# Side-chain requirements for a minibinder against a PqqD family protein

The surface covered by the binder on its target, a PqqD family protein, was largely helical, with a patch of methionine, leucine and valine side chains bordered by charged residues and short loops. The binder, a 66-residue miniprotein, laid two helices across it.

Target sequence: MKYTKEQIEEWKRKHGDLFEITVEGKGCILHRPTRQDLSYVSVLKDPIKMSETMLNQLWVVGDEEIKTDDSLFLAAIQKMQEVLEVKEAEIKKL

Starting binder sequence: SVEEIIEVAEKEFRQMFRKLDRRLKRAKSGRERRRIRREARQLKKFERWMFRELERLRREEEEERQ

This is the structural model for those sequences.
């Protein structure tokens, strides 16, 4: 773990829910989209720009190569979408 | 409001899918058609993800008003 519990708790307080993505040994921490993030992205007219902007909007900390290397970026976008699906399944717990 | 964001997103995705459909109709090879269909599938995944988040936020707004 690269980060202290104190850092994680500070980021949770500032951003809300956090989740970690690992792609080919590189990692980052993202936060769940806010209303403002979704509003900002929804007016973009290009799918690649939308994905790129969303990753940047949700970014808390991580290996910058994920944002600049095309292979890592595409994998991160896919993982970002999958993480939210897992959270949906856990919501069904009582 | 989240409803306004949903309306905008619906319009923008509709336009993007129309552009992909036009490209598919004009494609000259099977390789090009497969590429365009792959792009459409990826866009559909992103769309589903965005609307799931927007629906979550809509429900939160409604709960706050009650």
């Amino acid at each position: 773990m690269k980060y202290t519990k104190e850092q994680i708790e500070e980021w949770k307080r500032k951003h809300g829910d956090l989740f970690e993505i690992t792609v080919e040994g590189k990692g980052c921490i993202l936060h769940r989209p806010t209303r403002q993030d979704l509003s900002y992205v929804s007016v973009l007219k290009d799918p690649i720009k939308m994905s790129e902007t969303m990753l940047n909007q949700l970014w808390v900390v991580g290996d910058e190569e994920i944002k600049t290397d095309d292979s890592l970026f595409l994998a991160a976008i896919q993982k970002m979408q999958e993480v939210l699906e897992v959270k949906e399944a856990e919501i069904k717990k009582l | 409001s989240v409803e306004e964001i949903i309306e905008v997103a619906e319009k923008e995705f509709r336009q993007m899918f129309r552009k992909l459909d036009r490209r598919l109709k004009r494609a000259k090879s099977g390789r090009e058609r497969r590429r365009i269909r792959r792009e459409a599938r990826q866009l559909k995944k992103f769309e589903r993800w965005m609307f799931r988040e927007l629906e979550r936020l809509r429900r939160e707004e409604e709960e706050e008003r009650q």

All structures and outcomes described here were computed, and none was confirmed by experiment. Each variant was made from the best design so far and compared with it.

## Contacts around target Arg35

The predicted effect of Val2Lys was much weaker binding. Val2, on the binder's first helix, had rested against target Arg35, and the variant could not be placed reliably on the target. Repulsion between lysine and arginine was a plausible cause, and valine was retained.

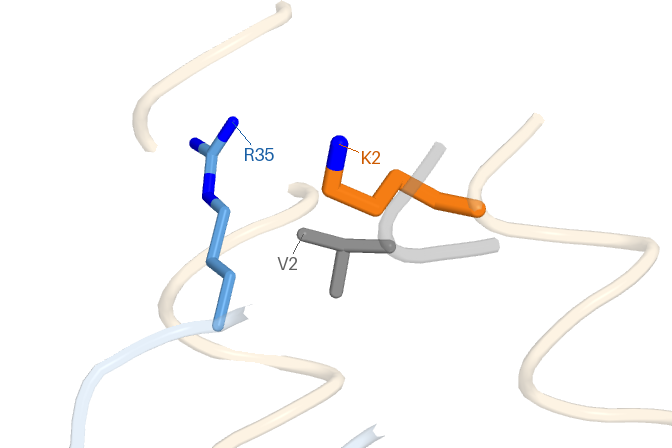
Val2Lys beside target Arg35, with the old side chain in gray, the new one in orange and the target in blue. Throughout, dashed lines are the polar contacts of just the one model drawn; only those that persist from model to model count as bonds in the text.

The Glu61Ile variant looked like a large step backward in predicted binding. Glu61, on the second helix, had formed a salt bridge with the same arginine, which isoleucine could not supply. No dependable complex emerged to test this explanation, and the starting design stood.

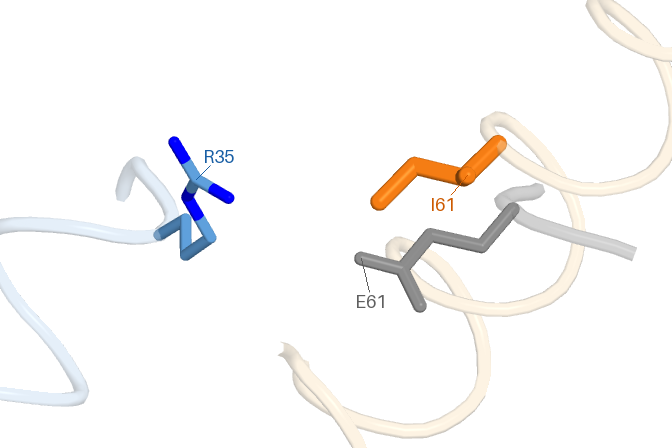
Glu61Ile beside target Arg35.

## The second helix and its surroundings

As for Trp49Tyr+Met50Ser, the binder was predicted to bind far worse. Binder Trp49 had lain against target Pro33, Met54, Leu58, Met80, Gln81 and Leu84, while binder Met50 had covered Leu38, Val41, Ser42 and the target's own Met50. The variant had no convincing binding mode and was discarded. Smaller, more polar side chains probably suited this hydrophobic patch poorly, although their effects could not be separated.

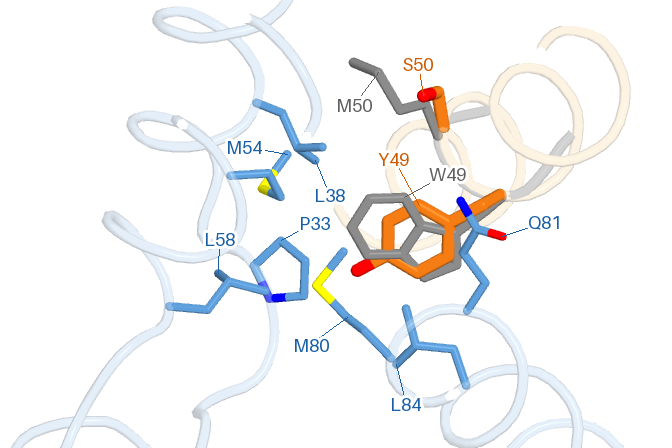
Trp49Tyr+Met50Ser laid onto the earlier design's pose, with target Pro33, Leu38, Met54, Leu58, Met80, Gln81 and Leu84.

Relative to the best design so far, Trp49Met strengthened the modelled interaction and was carried forward. Methionine kept the contacts with target Met54, Gln81 and Leu84 but gave up those with Pro33, Leu58 and Met80. The contacts alone did not explain the gain; a flexible hydrophobic chain may have fitted more easily than the rigid indole ring.

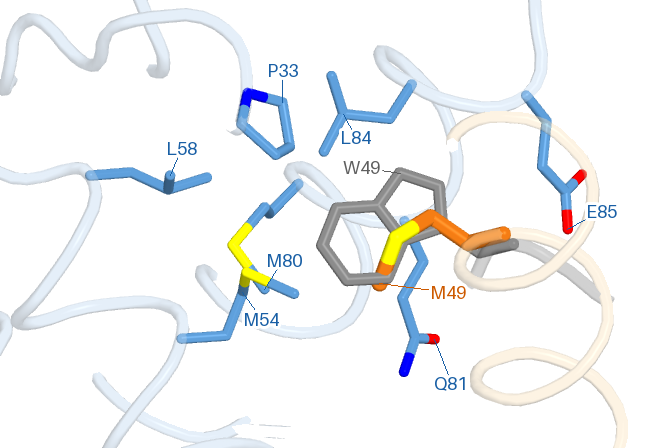
Trp49Met among target Pro33, Met54, Leu58, Met80, Gln81, Leu84 and Glu85.

Predicted affinity after Phe46Met was essentially unchanged. Binder Phe46 had touched target Val41, Met50, Ser51, Met54 and Gln81, whereas methionine reached only Ser51. Binder Arg52 also lost its hydrogen bond to the backbone of target Glu85. A new contact between binder Met50 and target Met50 may have offset these losses, but the replacement was not adopted.

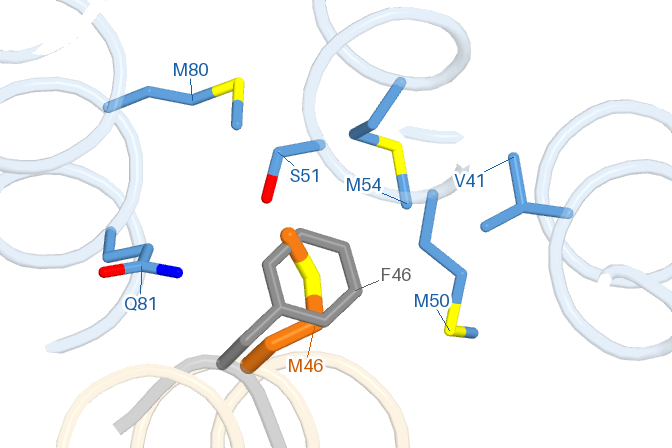
Phe46Met with target Val41, Met50, Ser51, Met54, Met80 and Gln81.

The expected effect of Glu53Asp+Arg56Glu was a severe weakening of binding. Binder Glu53 had formed a salt bridge with target Arg32 and contacted Pro33 and Leu38. Binder Arg56, despite lying against the like-charged Arg32, had made a hydrogen bond to the backbone of target Pro33. The variant yielded no reliable complex and was dropped. Aspartate may have been too short for the salt bridge, and glutamate could not donate the hydrogen bond, but neither replacement was tested alone.

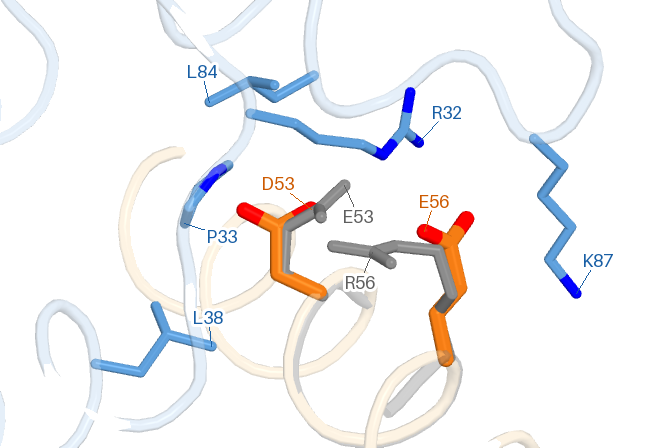
Glu53Asp+Arg56Glu laid onto the earlier design's pose, with target Arg32, Pro33, Leu38, Leu84 and Lys87.

The Met50Phe variant looked like an improvement in predicted binding and was kept alongside Trp49Met. The ring preserved the contacts with target Leu38, Val41 and Ser42 and extended to Met54, although binder Phe46 lost touch with target Val41. A larger hydrophobic side chain probably filled this site more completely, a reading compatible with the loss in the earlier serine-containing pair.

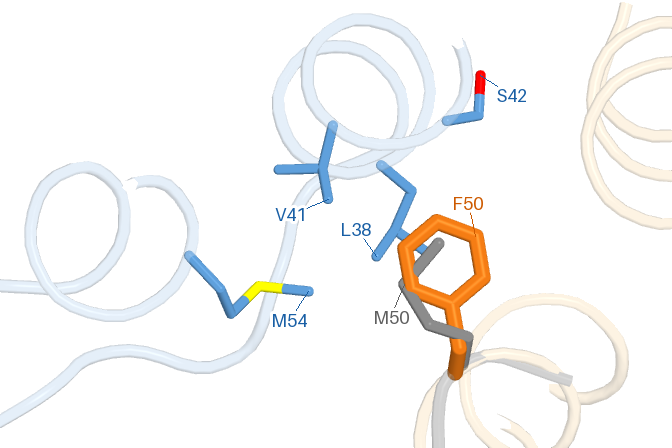
Binder Met50Phe with target Leu38, Val41, Ser42 and Met54.

## A position away from the interface

As for Lys25Arg, the binder was computed to bind about as well as before. Neither side chain at this first-helix position made a persistent contact with the target, and the charge was conserved, which probably accounted for the result. Lysine remained.

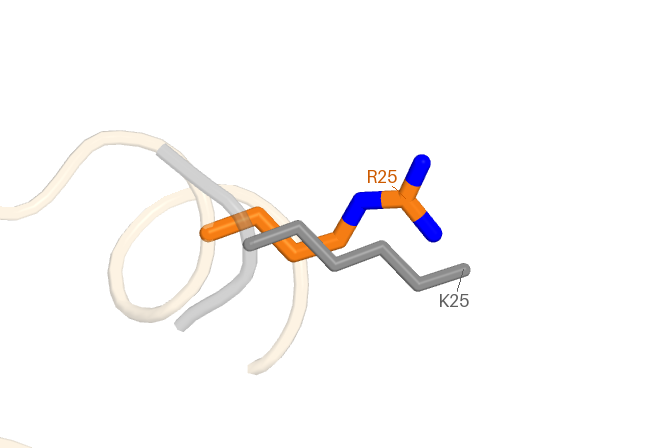
Lys25Arg, with no target residue close enough to be drawn.

## Packing near target Leu38 and Met54

Relative to the best design so far, Phe46Val made the predicted interaction far weaker and was rejected. Phenylalanine had spanned target Met50, Ser51, Met54 and Gln81, of which valine retained only Met50. Binder Met16 also lost target Pro47, while binder Phe50 and Glu53 gained contacts with target Met50 and Leu38, respectively. Since methionine had earlier been tolerated despite sparse contacts, valine's short, branched shape and lower helix propensity may have mattered more than the missing ring.

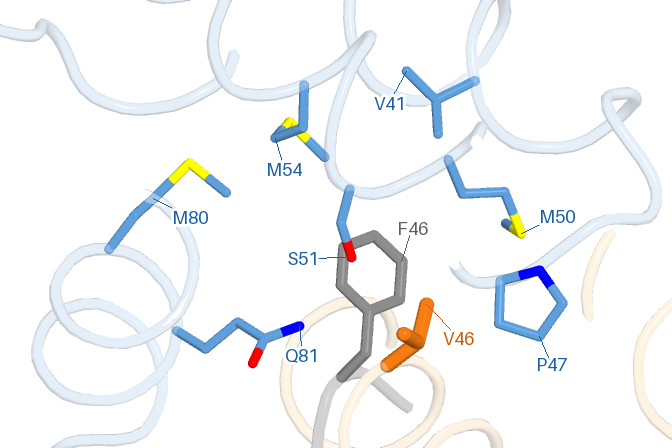
Phe46Val with target Val41, Pro47, Met50, Ser51, Met54, Met80 and Gln81.

Computed affinity after Ile5Met+Phe46Pro was greatly reduced. Binder Ile5 had sat against target Arg35 and Ser39, and Phe46 against the patch around target Met54; the variant found no credible placement and was set aside. Proline could well have distorted the second helix while removing the ring, although a contribution from Ile5Met could not be excluded.

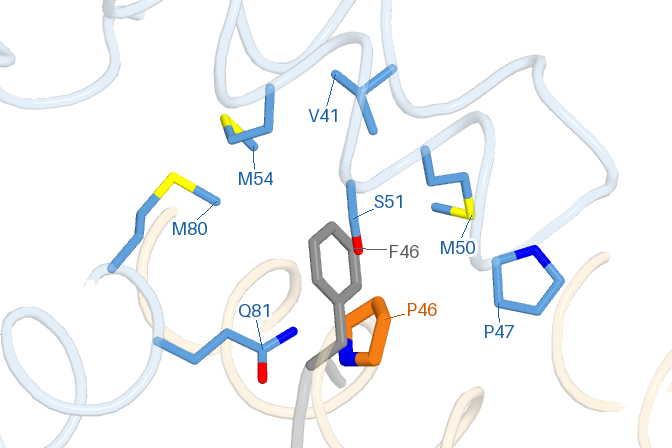
Phe46Pro with target Val41, Pro47, Met50, Ser51, Met54, Met80 and Gln81.

The computed consequence of Leu54Phe was much weaker binding, so leucine stayed. Both side chains contacted target Leu38. Elsewhere, binder Glu53 gained a contact with that leucine and binder Ile5 lost one with target Arg35. These modest shifts did not account for the size of the effect, though the bulkier ring may have disturbed the seating of the helices.

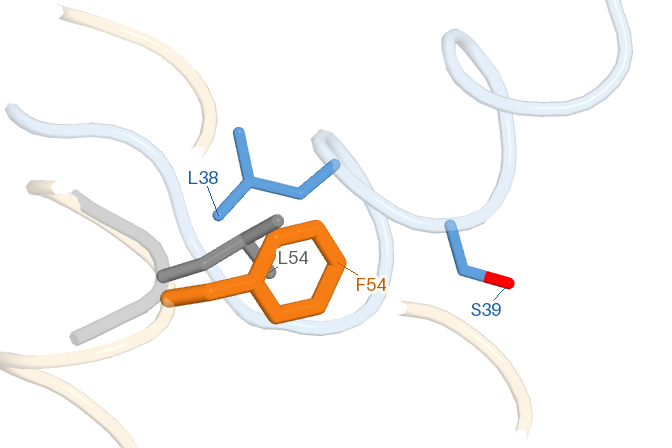
Leu54Phe beside target Leu38 and Ser39.

## The target loop around Lys45

In the predictions, the Val8Thr variant looked like neither a gain nor a loss, and it was not retained. Valine, on the first helix, had only grazed target Ser42 and Val43, and the similarly shaped threonine did the same.

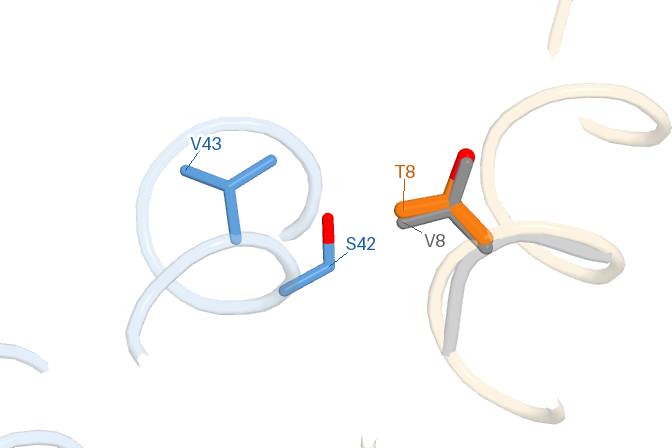
Val8Thr near target Ser42 and Val43.

As for Val8Thr+Glu12Asn, the binder was predicted to bind better, and both replacements were carried forward. Binder Glu12 had formed a salt bridge with target Lys45; asparagine instead lay against that lysine and made a hydrogen bond to the backbone of target Ser42. Binder Thr8 now settled onto target Ser42 and Val43, and binder Ile5 and Phe46 gained contacts with target Leu38 and Val41, respectively. Because Val8Thr alone had been neutral, the shorter asparagine plausibly allowed a closer approach, but whether it needed threonine beside it remained untested.

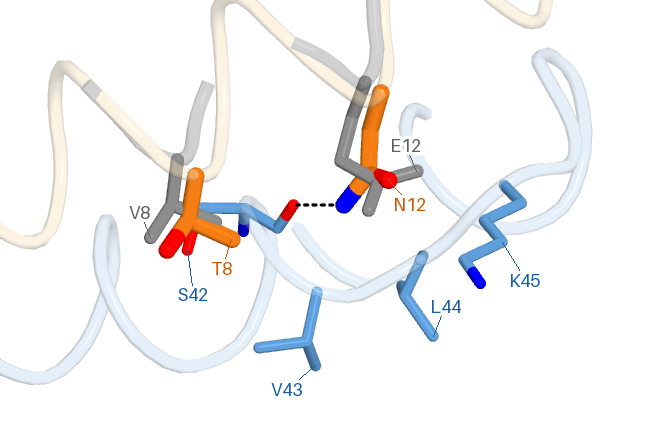
Val8Thr+Glu12Asn with target Ser42, Val43, Leu44 and Lys45.

Compared with the best design so far, Met16Trp made the modelled interaction far weaker and was discarded. Binder Met16 had fitted against target Lys45, Asp46, Pro47 and Met50. Tryptophan lost Asp46 but added a hydrogen bond to the Lys45 backbone, and binder Phe50 gained target Met50. However, binder Thr8, Asn12 and Phe46 lost their packing against target Val43, Lys45 and Val41, respectively, suggesting that the large ring pushed neighbouring parts of the interface apart.

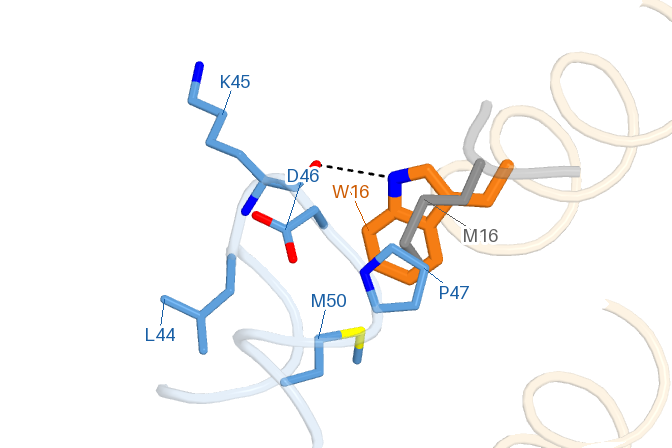
Met16Trp with target Leu44, Lys45, Asp46, Pro47 and Met50.

Expected affinity after Gln15Glu+Leu43Phe was about the same, and neither replacement was kept. Binder position 15 only brushed target Lys45, with or without a negative charge. On the second helix, Phe43 preserved leucine's contact with target Pro47 and added target Met50, while binder Phe46 lost target Val41. These changes may have cancelled out.

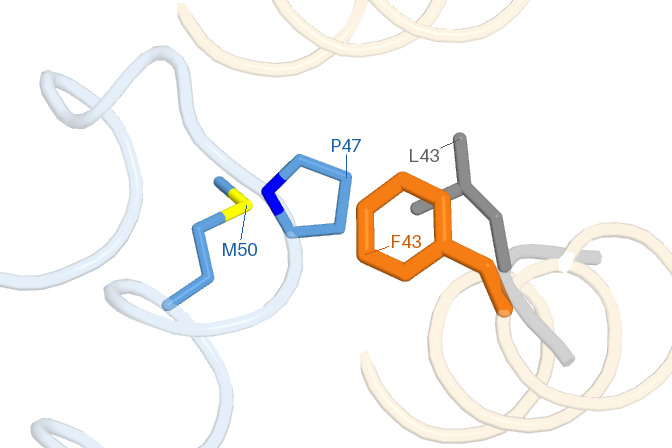
Leu43Phe beside target Pro47 and Met50.

The predicted effect of Met16Asp was a large loss of binding strength, and methionine was retained. Aspartate kept only target Pro47, losing Lys45, Asp46 and Met50, and binder Phe46 again parted from target Val41. A short acidic side chain was probably ill suited to a partly nonpolar site beside target Asp46. Together with the tryptophan result, this pointed to a need for moderate size and flexibility.

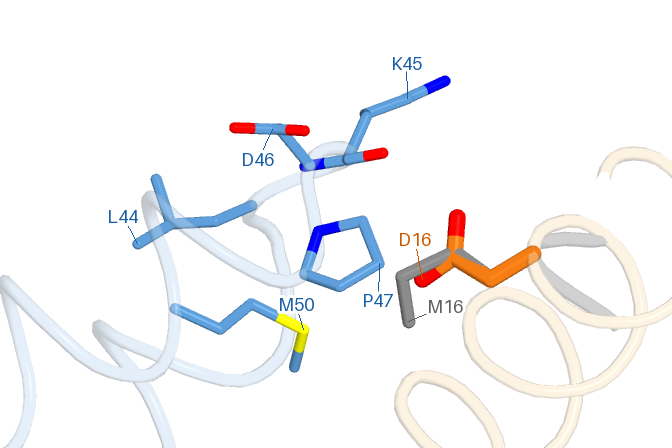
Met16Asp with target Leu44, Lys45, Asp46, Pro47 and Met50.

## The interface as a whole

The best design overall carried Val8Thr+Glu12Asn+Trp49Met+Met50Phe. It was predicted to bind far better than the starting design, and its interface was modelled with confidence.

Final binder sequence: SVEEIIETAEKNFRQMFRKLDRRLKRAKSGRERRRIRREARQLKKFERMFFRELERLRREEEEERQ

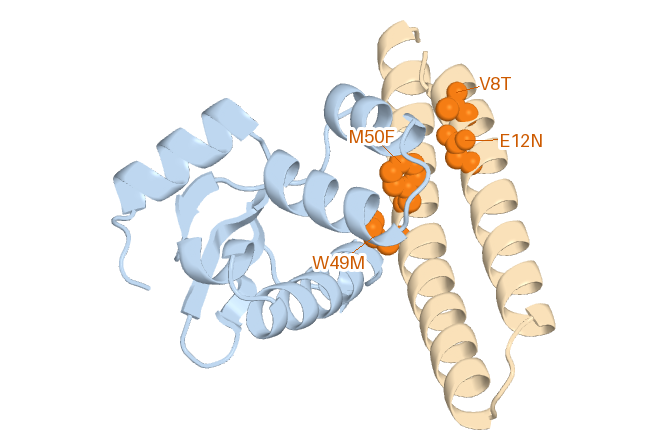
The final complex, with the target in pale blue, the binder in pale orange and the side chains that differ from the start as orange spheres.

The predictions favored a hydrophobic centre on the binder's second helix: phenylalanine at 46 (with methionine tolerated when tested), methionine at 49, phenylalanine at 50 and leucine at 54. Along the target loop they favored methionine at binder position 16, and asparagine at 12 together with threonine at 8. Near target Arg32 and Arg35, they supported keeping binder Val2, Glu61 and the Glu53 and Arg56 pair, although Glu61 no longer showed its salt bridge in the final model.

The predictions argued against lysine at binder position 2, isoleucine at 61, valine at 46, aspartate or tryptophan at 16, and phenylalanine at 54. Proline at 46 and serine at 50 were also suspect, though tested only in pairs. Overall, the modelled target preferred side chains sized to each site, and added bulk or an extra hydrogen bond was no guarantee of a gain.